# Mutating a nanobody against a bacterial DUF3467 domain-containing protein

The starting design is a 123-residue nanobody that lays its CDR3 along a β-strand of the target, a bacterial DUF3467 domain-containing protein.

Target: MAKNDKMKVDEKEQSAQQQVQSGPPPQQRQVRFVEEGVKTQYSGVFNIGFGAEEVVFIFGNPSLNPNVVRIESKVAVSLKTAKRIAVTLTNMLRRHEAIHGEIDISAPKTVNDDKERIQ

Starting nanobody: QVQLQESGGGLVQAGGSLRLSCTTSGRTSSIFALSWFRQAPGEEREFVGAILRSSGTTYYADSVKGRFTISRDNAKNTFYLQMNSLKTEDTAVYYCAAGRYFFLGGPDFVEYWGQGTQVTVSS

A model of the two together, with the target as the first chain:
């Protein structure tokens, strides 16, 4: 009746919660990363929106008009993906700082400007 | 479309209290973040606080922490700003705001604004 479910479904991951079982394992997935027409873009300005089911990353750059930031991309990811991005990036930065010293992200202070909205 | 309407503004003496209300209507099912902003004459609109609709988690600007409290009544589609220990520098037009996302600290990506309600704190 349910014997099948417990032994096979619980092992869907090959780590904590996998579908893999003894006997013939499920075929490993081969993942290819393909870039077609994709170009790396620099962004000096970002914002992050936290929503009910997703996180949106917003990237842009200052324009020739210093009062204008042009938004160039918005990418929404699941909450799980957002968490994985945060952990991965944090770990990479920690390793870098352990070798090369702290990355200084402090802004130059101005008289009345603690209202930085975009980091 | 989402519509927001503030109420409860008025004149109050320093040290006093006032409660603002914001009623939401229209297609509110997608709204996740409900926020209060304020704008004093000659100043930019500044963040006061927010509540996340489903979890009830709140955020406050440092200038109002401990004095202001945001709460909600989902059955009435209304959220509130309770303002205690009011100071003259709290004088401003208060706006409610709503959207699908919470962006820390800033008005730039707010999807919906109310019309504002004046709060005046006299000495």
């Amino acid at each position: 009746m349910a014997k099948n479910d417990k032994m096979k479904v619980d092992e869907k991951e090959q780590s904590a919660q996998q579908q893999v079982q003894s006997g013939p394992p499920p075929q490993q997935r081969q993942v290819r990363f393909v870039e077609e027409g994709v170009k790396t873009q620099y962004s000096g300005v970002f914002n992050i929106g936290f929503g009910a089911e997703e996180v949106v990353f917003i990237f842009g750059n200052p324009s020739l008009n210093p009062n204008v930031v042009r938004i160039e991309s918005k990418v929404a990811v699941s909450l799980k993906t957002a968490k994985r991005i945060a952990v991965t990036l944090t770990n990479m930065l920690r390793r870098h700082e352990a070798i090369h010293g702290e990355i200084d992200i402090s802004a130059p202070k101005t008289v009345n400007d603690d209202k930085e909205r975009i980091q | 479309q989402v519509q927001l309407q503030e109420s409860g503004g008025g004149l109050v003496q320093a040290g006093g209290s006032l409660r603002l209300s914001c009623t939401t209507s229209g297609r509110t099912s997608s709204i996740f973040a409900l926020s209060w902003f304020r704008q004093a004459p000659g100043e930019e609109r500044e963040f006061v606080g927010a509540i996340l609709r489903s979890s009830g988690t709140t955020y406050y600007a440092d200038s109002v922490k401990g004095r202001f409290t945001i709460s909600r009544d989902n059955a009435k589609n209304t959220f509130y700003l309770q303002m205690n220990s009011l100071k003259t520098e709290d004088t401003a037009v208060y706006y409610c705001a709503a959207g699908r996302y919470f962006f820390l600290g800033g008005p730039d990506f707010v999807e919906y604004w109310g019309q504002g309600t004046q709060v005046t704190v006299s000495s």

Numbering is sequential along each chain. In CDR3, Tyr101 and Phe103 cover the target's sheet, Phe102 pairs backbones with target Phe50, and Phe109 rests on target Ile58 and Ile71. CDR1's Phe32 sits where the strand becomes a loop. All structures and binding effects here are computed rather than measured. Each round mutates the best design so far, called the reference.

## Round 1: Phe32Met + Tyr101Leu

Phe32 touches target Phe50, Gly51 and Ala52. Tyr101 covers target Gly49 through Gly51 and Val56, and hydrogen-bonds to Glu54. The pair is predicted to be strongly affinity-reducing. No reliable pose emerges; aliphatic side chains may cover this flat, glycine-rich patch less well than rings.

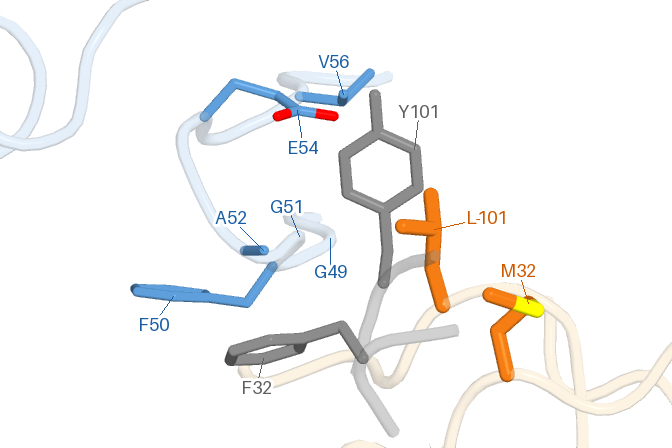
Tyr101Leu + Phe32Met, with old side chains gray, new ones orange, and target residues including Phe50 and Glu54 blue. Each close-up shows one of several predicted models, with close polar atoms joined by dashes; the discussion ignores those that don't recur across predictions.

## Round 2: Phe32Leu + Phe103His

Phe32 meets the target loop, while Phe103 lies across target Asn47, Ile48, Gly49, Val56 and Ile58. We'd expect much weaker binding than the reference's. The variant cannot be placed confidently. Histidine may be too polar for this patch, though either mutation could be responsible.

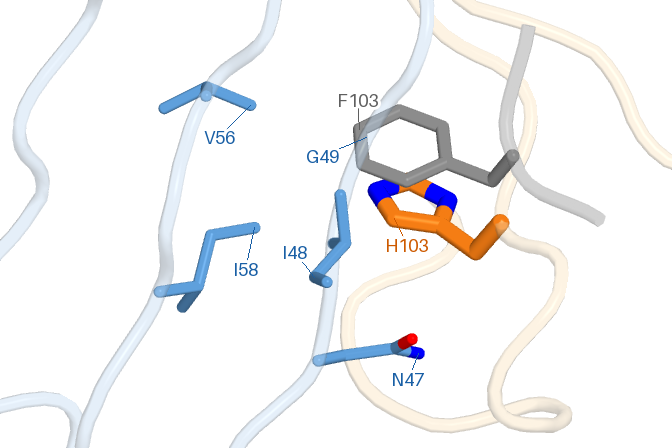
Phe103His beside target Asn47, Val56 and Ile58.

## Round 3: Phe32Ile + Phe103Ile

The same rings, on the target's loop and sheet, become β-branched side chains. The model says this greatly weakens the interface. Without a dependable pose, lost aromatic coverage is only a plausible explanation.

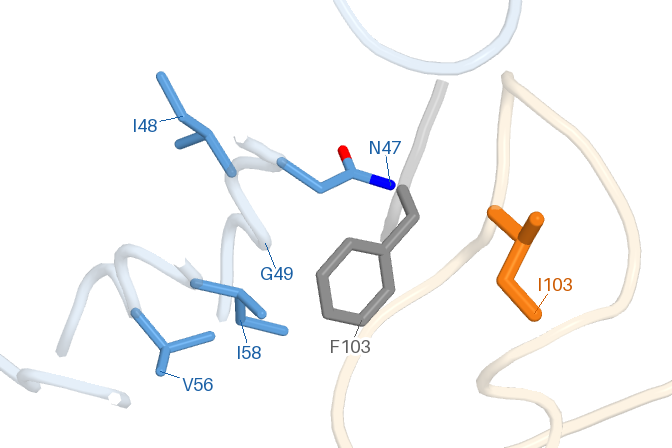
Phe103Ile laid onto the reference pose, near target Gly49, Val56 and Ile58.

## Round 4: Phe103Trp + Gly105Asn

Phe103 covers the patch around target Val56, and Gly105 has no lasting contact. After these mutations, predicted affinity is higher, and this becomes the reference.

Trp103 spreads a larger ring over the same five residues, and Asn105 gains a backbone hydrogen bond with target Asn47. The pose shifts, bringing binder Leu52 in CDR2 onto target Phe50. Any of these could contribute.

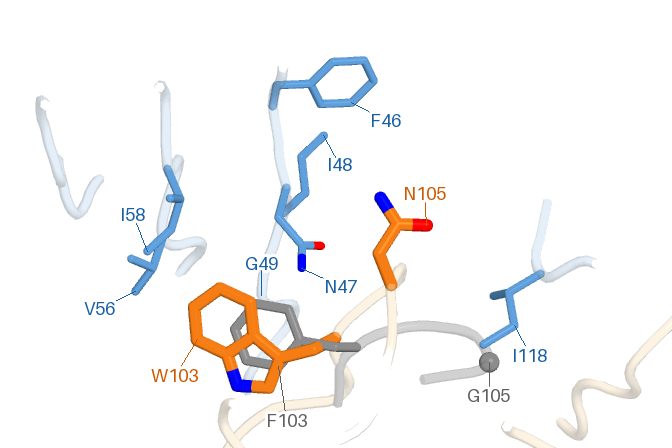
Phe103Trp + Gly105Asn with target Asn47, Val56 and Ile58.

## Round 5: Phe32Tyr + Trp103Phe + Leu104Ala

Phe32 and Trp103 cover loop and sheet. Leu104 leans on target Ile48 and makes backbone hydrogen bonds with it and Asn47. The computed call: worse.

Both new rings keep their partners, but the pose moves, Ala104 has no stable contact, and binder Leu52 leaves target Phe50. Smaller side chains at 103 and 104 may seat CDR3 less securely.

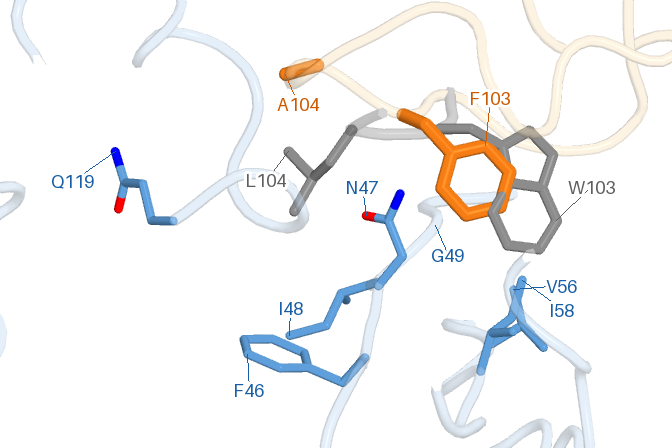
Trp103Phe + Leu104Ala near target Asn47, Ile48 and Ile58.

## Round 6: Trp103Asn

Trp103 spans target Asn47 through Gly49, Val56 and Ile58. Applied to the reference, this mutation is predicted to strongly disfavor binding.

Asn103 hydrogen-bonds to target Asn47 and the Ile48 backbone. In the shifted pose, binder Asp108 also bonds to Asn47, binder Phe109 trades target Ile71 for Ile48 and Gly49, and binder Leu52 loses target Phe50. The added polar contacts apparently cannot replace a broad nonpolar surface.

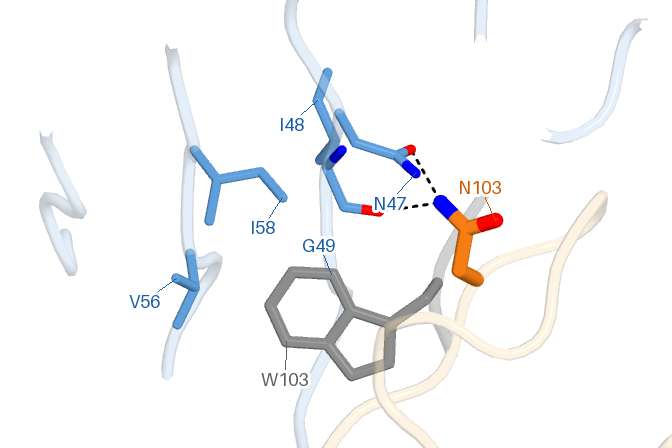
Trp103Asn beside target Asn47, Ile48 and Val56.

## Round 7: Phe32Tyr + Arg100Lys + Trp103Phe

Phe32 rests on target Phe50 through Ala52, which Arg100 only grazes, and Trp103 covers the sheet. The combination is modelled as affinity-reducing.

The binder repositions: Lys100 forms a salt bridge with target Glu54, Phe102 meets target Phe50, and Asp108 gains a backbone hydrogen bond with target Asn47. However, binder Tyr32 and Leu52 disengage. Those losses and the smaller ring at 103 may outweigh the gains.

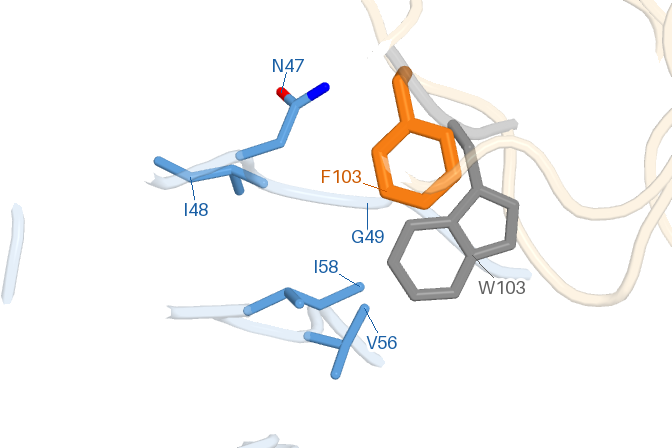
Trp103Phe over target Ile48, Gly49 and Ile58.

## Round 8: Asn105Ser

Asn105 has a backbone hydrogen bond with target Asn47. For this variant, we'd expect weaker binding than the reference's. Ser105 merely brushes Asn47, suggesting that the side chain influences whether this part of CDR3 is positioned to bond.

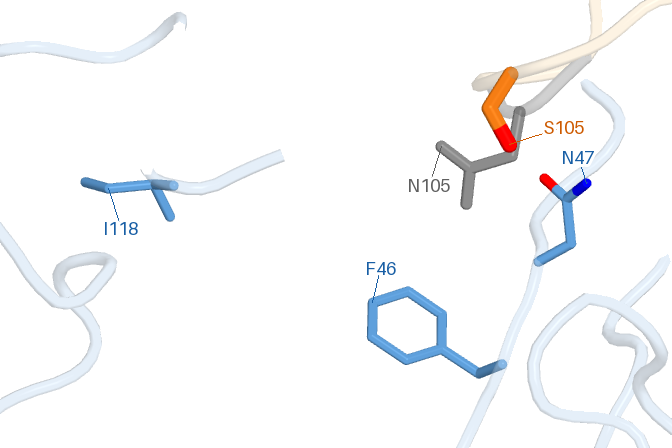
Asn105Ser next to target Phe46 and Asn47.

## Round 9: Leu52Tyr + Leu104Ile

Binder Leu52 touches target Phe50, and Leu104 holds target Asn47 and Ile48. The model says the pair sharply weakens the interface, and it finds no trustworthy pose. Tyrosine might crowd Phe50, or isoleucine's branching might disturb the fit against Ile48.

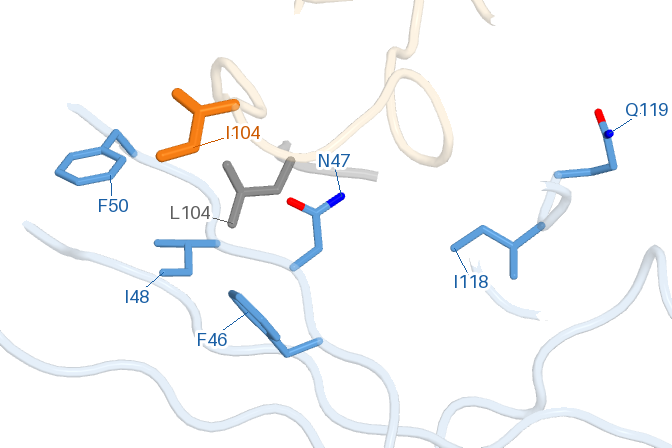
Leu104Ile near target Asn47, Ile48 and Phe50.

## Round 10: Phe102Leu + Asn105Pro + Gly106Asp

Phe102 pairs backbones with target Phe50, Asn105 bonds to target Asn47, and Gly106 has no regular partner. After these mutations, predicted affinity is higher, and all three carry forward.

Leu102 keeps the backbone bond, which needs no ring. Pro105 loses the Asn47 bond, and Asp106 only skims that residue. The contacts don't explain the gain; proline may help by restricting the loop's shape.

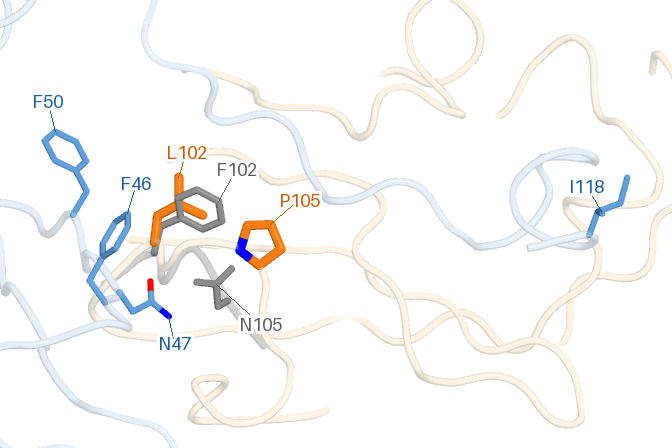
Phe102Leu + Asn105Pro with target Phe46, Asn47 and Phe50.

## Round 11: Tyr101Phe + Leu102Pro

Tyr101 hydrogen-bonds to target Glu54, and Leu102 to the backbone of target Phe50. The computed call: far worse, with no convincing pose. Phenylalanine lacks the hydroxyl and proline lacks a backbone NH, so both bonds may be compromised.

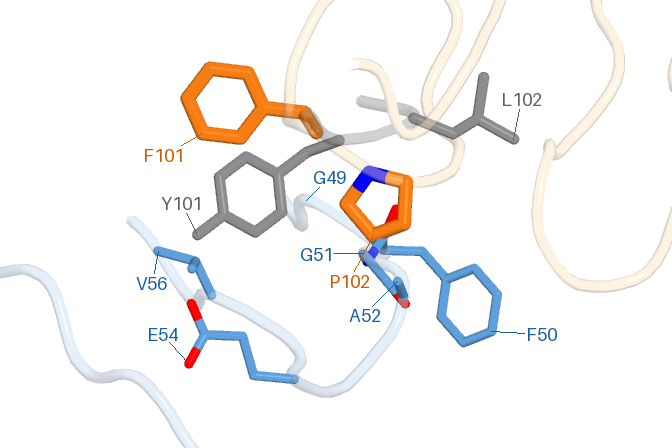
Tyr101Phe + Leu102Pro laid onto the reference pose, by target Phe50 and Glu54.

## Round 12: Pro105Asn

Pro105 has no persistent target contact. Applied to the reference, restoring asparagine is predicted to heavily disfavor binding, and the pose becomes uncertain. Asparagine was accommodated alongside Phe102 and Gly106, so its effect appears to depend on its neighbours. With Leu102 and Asp106, the loop may need proline's rigidity.

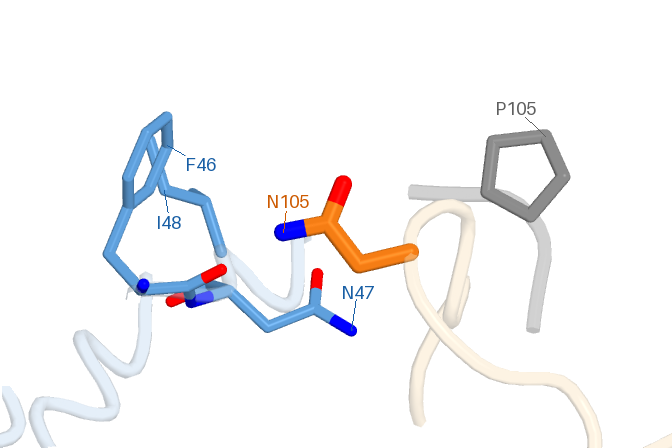
Pro105Asn laid onto the reference pose, near target Phe46, Asn47 and Ile48.

## Round 13: Trp103Phe

Trp103 still lies over target Asn47 through Gly49, Val56 and Ile58. This mutation is computed to be strongly affinity-reducing.

Phe103 touches the same residues, but binder Leu104 loses its backbone bond to target Ile48. This single change isolates tryptophan's value: the larger indole probably fills the patch better and helps keep the adjacent backbone aligned.

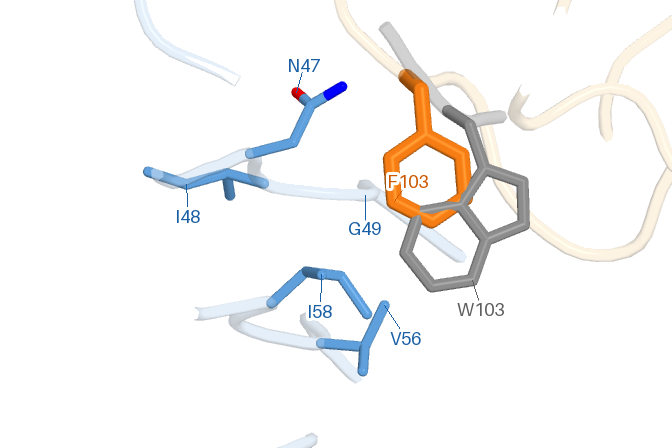
Trp103Phe against target Ile48, Val56 and Ile58.

## Round 14: Phe32Tyr + Trp103Phe

Phe32 contacts target Phe50 through Ala52, and Trp103 the sheet. We'd expect far weaker binding than the reference's. Both rings retain their partners, but binder Leu104 again loses its bond to target Ile48. Trp103Phe alone could account for this, leaving tyrosine's effect unresolved.

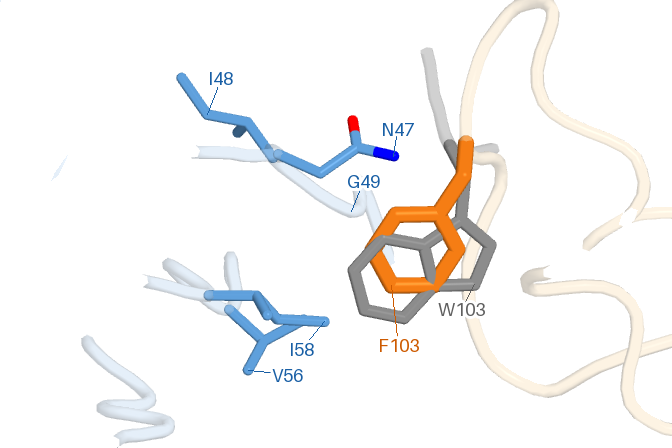
Trp103Phe with target Asn47, Ile48 and Gly49.

## Round 15: Asp106Tyr

Asp106 makes only glancing contact with target Asn47. The model says tyrosine strengthens the interface, and the variant becomes the reference.

Tyr106 settles against target Phe46 and Asn47 and adds a backbone hydrogen bond with Asn47. The ring likely extends the interface along the strand, offering Phe46 a nonpolar face that a short, charged aspartate cannot.

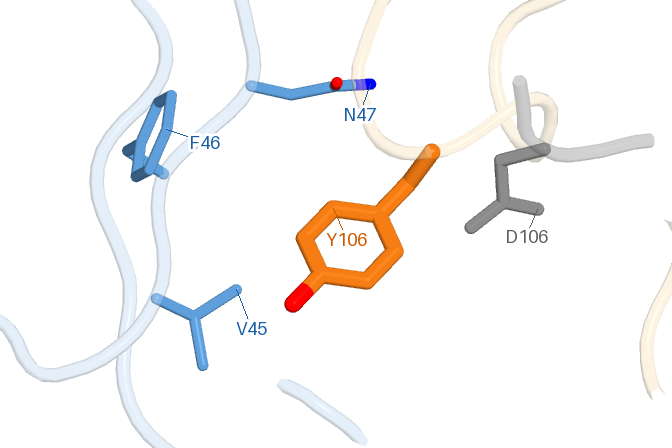
Asp106Tyr beside target Val45, Phe46 and Asn47.

## Round 16: Tyr101Phe + Leu104Ala + Pro105Gly

Tyr101 bonds to target Glu54, Leu104 pairs backbones with target Ile48, and Pro105 now touches target Phe46. After these mutations, predicted affinity is much lower.

Phe101 stays packed but loses the hydrogen bond. Ala104 keeps its backbone pairing and Gly105 bonds to target Asn47, yet neither Gly105 nor Tyr106 rests on target Phe46. The missing hydroxyl and a looser loop could both contribute.

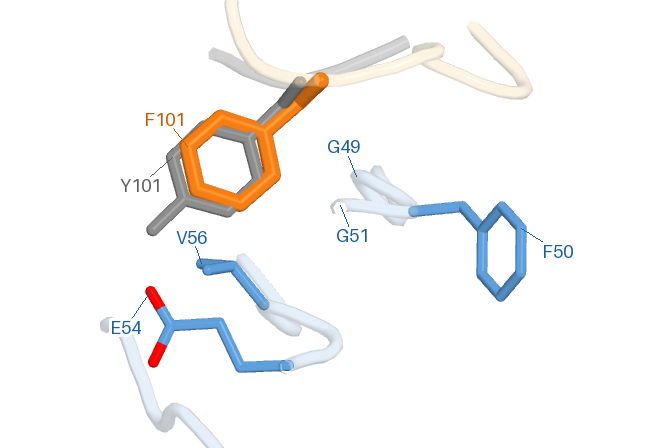
Tyr101Phe near target Phe50, Glu54 and Val56.

## The design with Phe102Leu + Phe103Trp + Gly105Pro + Gly106Tyr

The round 15 variant ranks best overall. Its interface is confidently modelled, and its predicted binding is far better than the start's.

Final nanobody: QVQLQESGGGLVQAGGSLRLSCTTSGRTSSIFALSWFRQAPGEEREFVGAILRSSGTTYYADSVKGRFTISRDNAKNTFYLQMNSLKTEDTAVYYCAAGRYLWLPYPDFVEYWGQGTQVTVSS

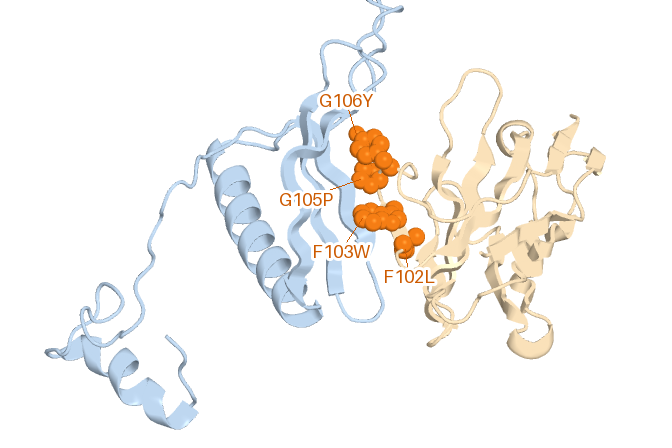
The whole final complex, with the target pale blue, the binder pale orange, and side chains that differ from the start as orange spheres.

## What this target wants

The predictions favor a CDR3 that follows the target strand from Phe46 to Phe50, with binder positions 102 and 104 pairing backbones with target Phe50 and Ile48. Leucine serves at both. Single mutations give the clearest support for tryptophan at 103 over the sheet, proline at 105 in this loop context, and tyrosine at 106 against target Phe46.

The favored design also keeps Phe32 on the target loop, Tyr101 bonded to target Glu54, and Phe109 on target Ile58 and Ile71. That evidence is softer, since the first two changed only in combinations and Phe109 never changed.

The predictions disfavor smaller or polar replacements for Trp103, combinations that strip the rings from 32 and 101, and changes likely to disrupt backbone pairing or loosen CDR3. An extra hydrogen bond or salt bridge does not rescue the variants that give up aromatic packing.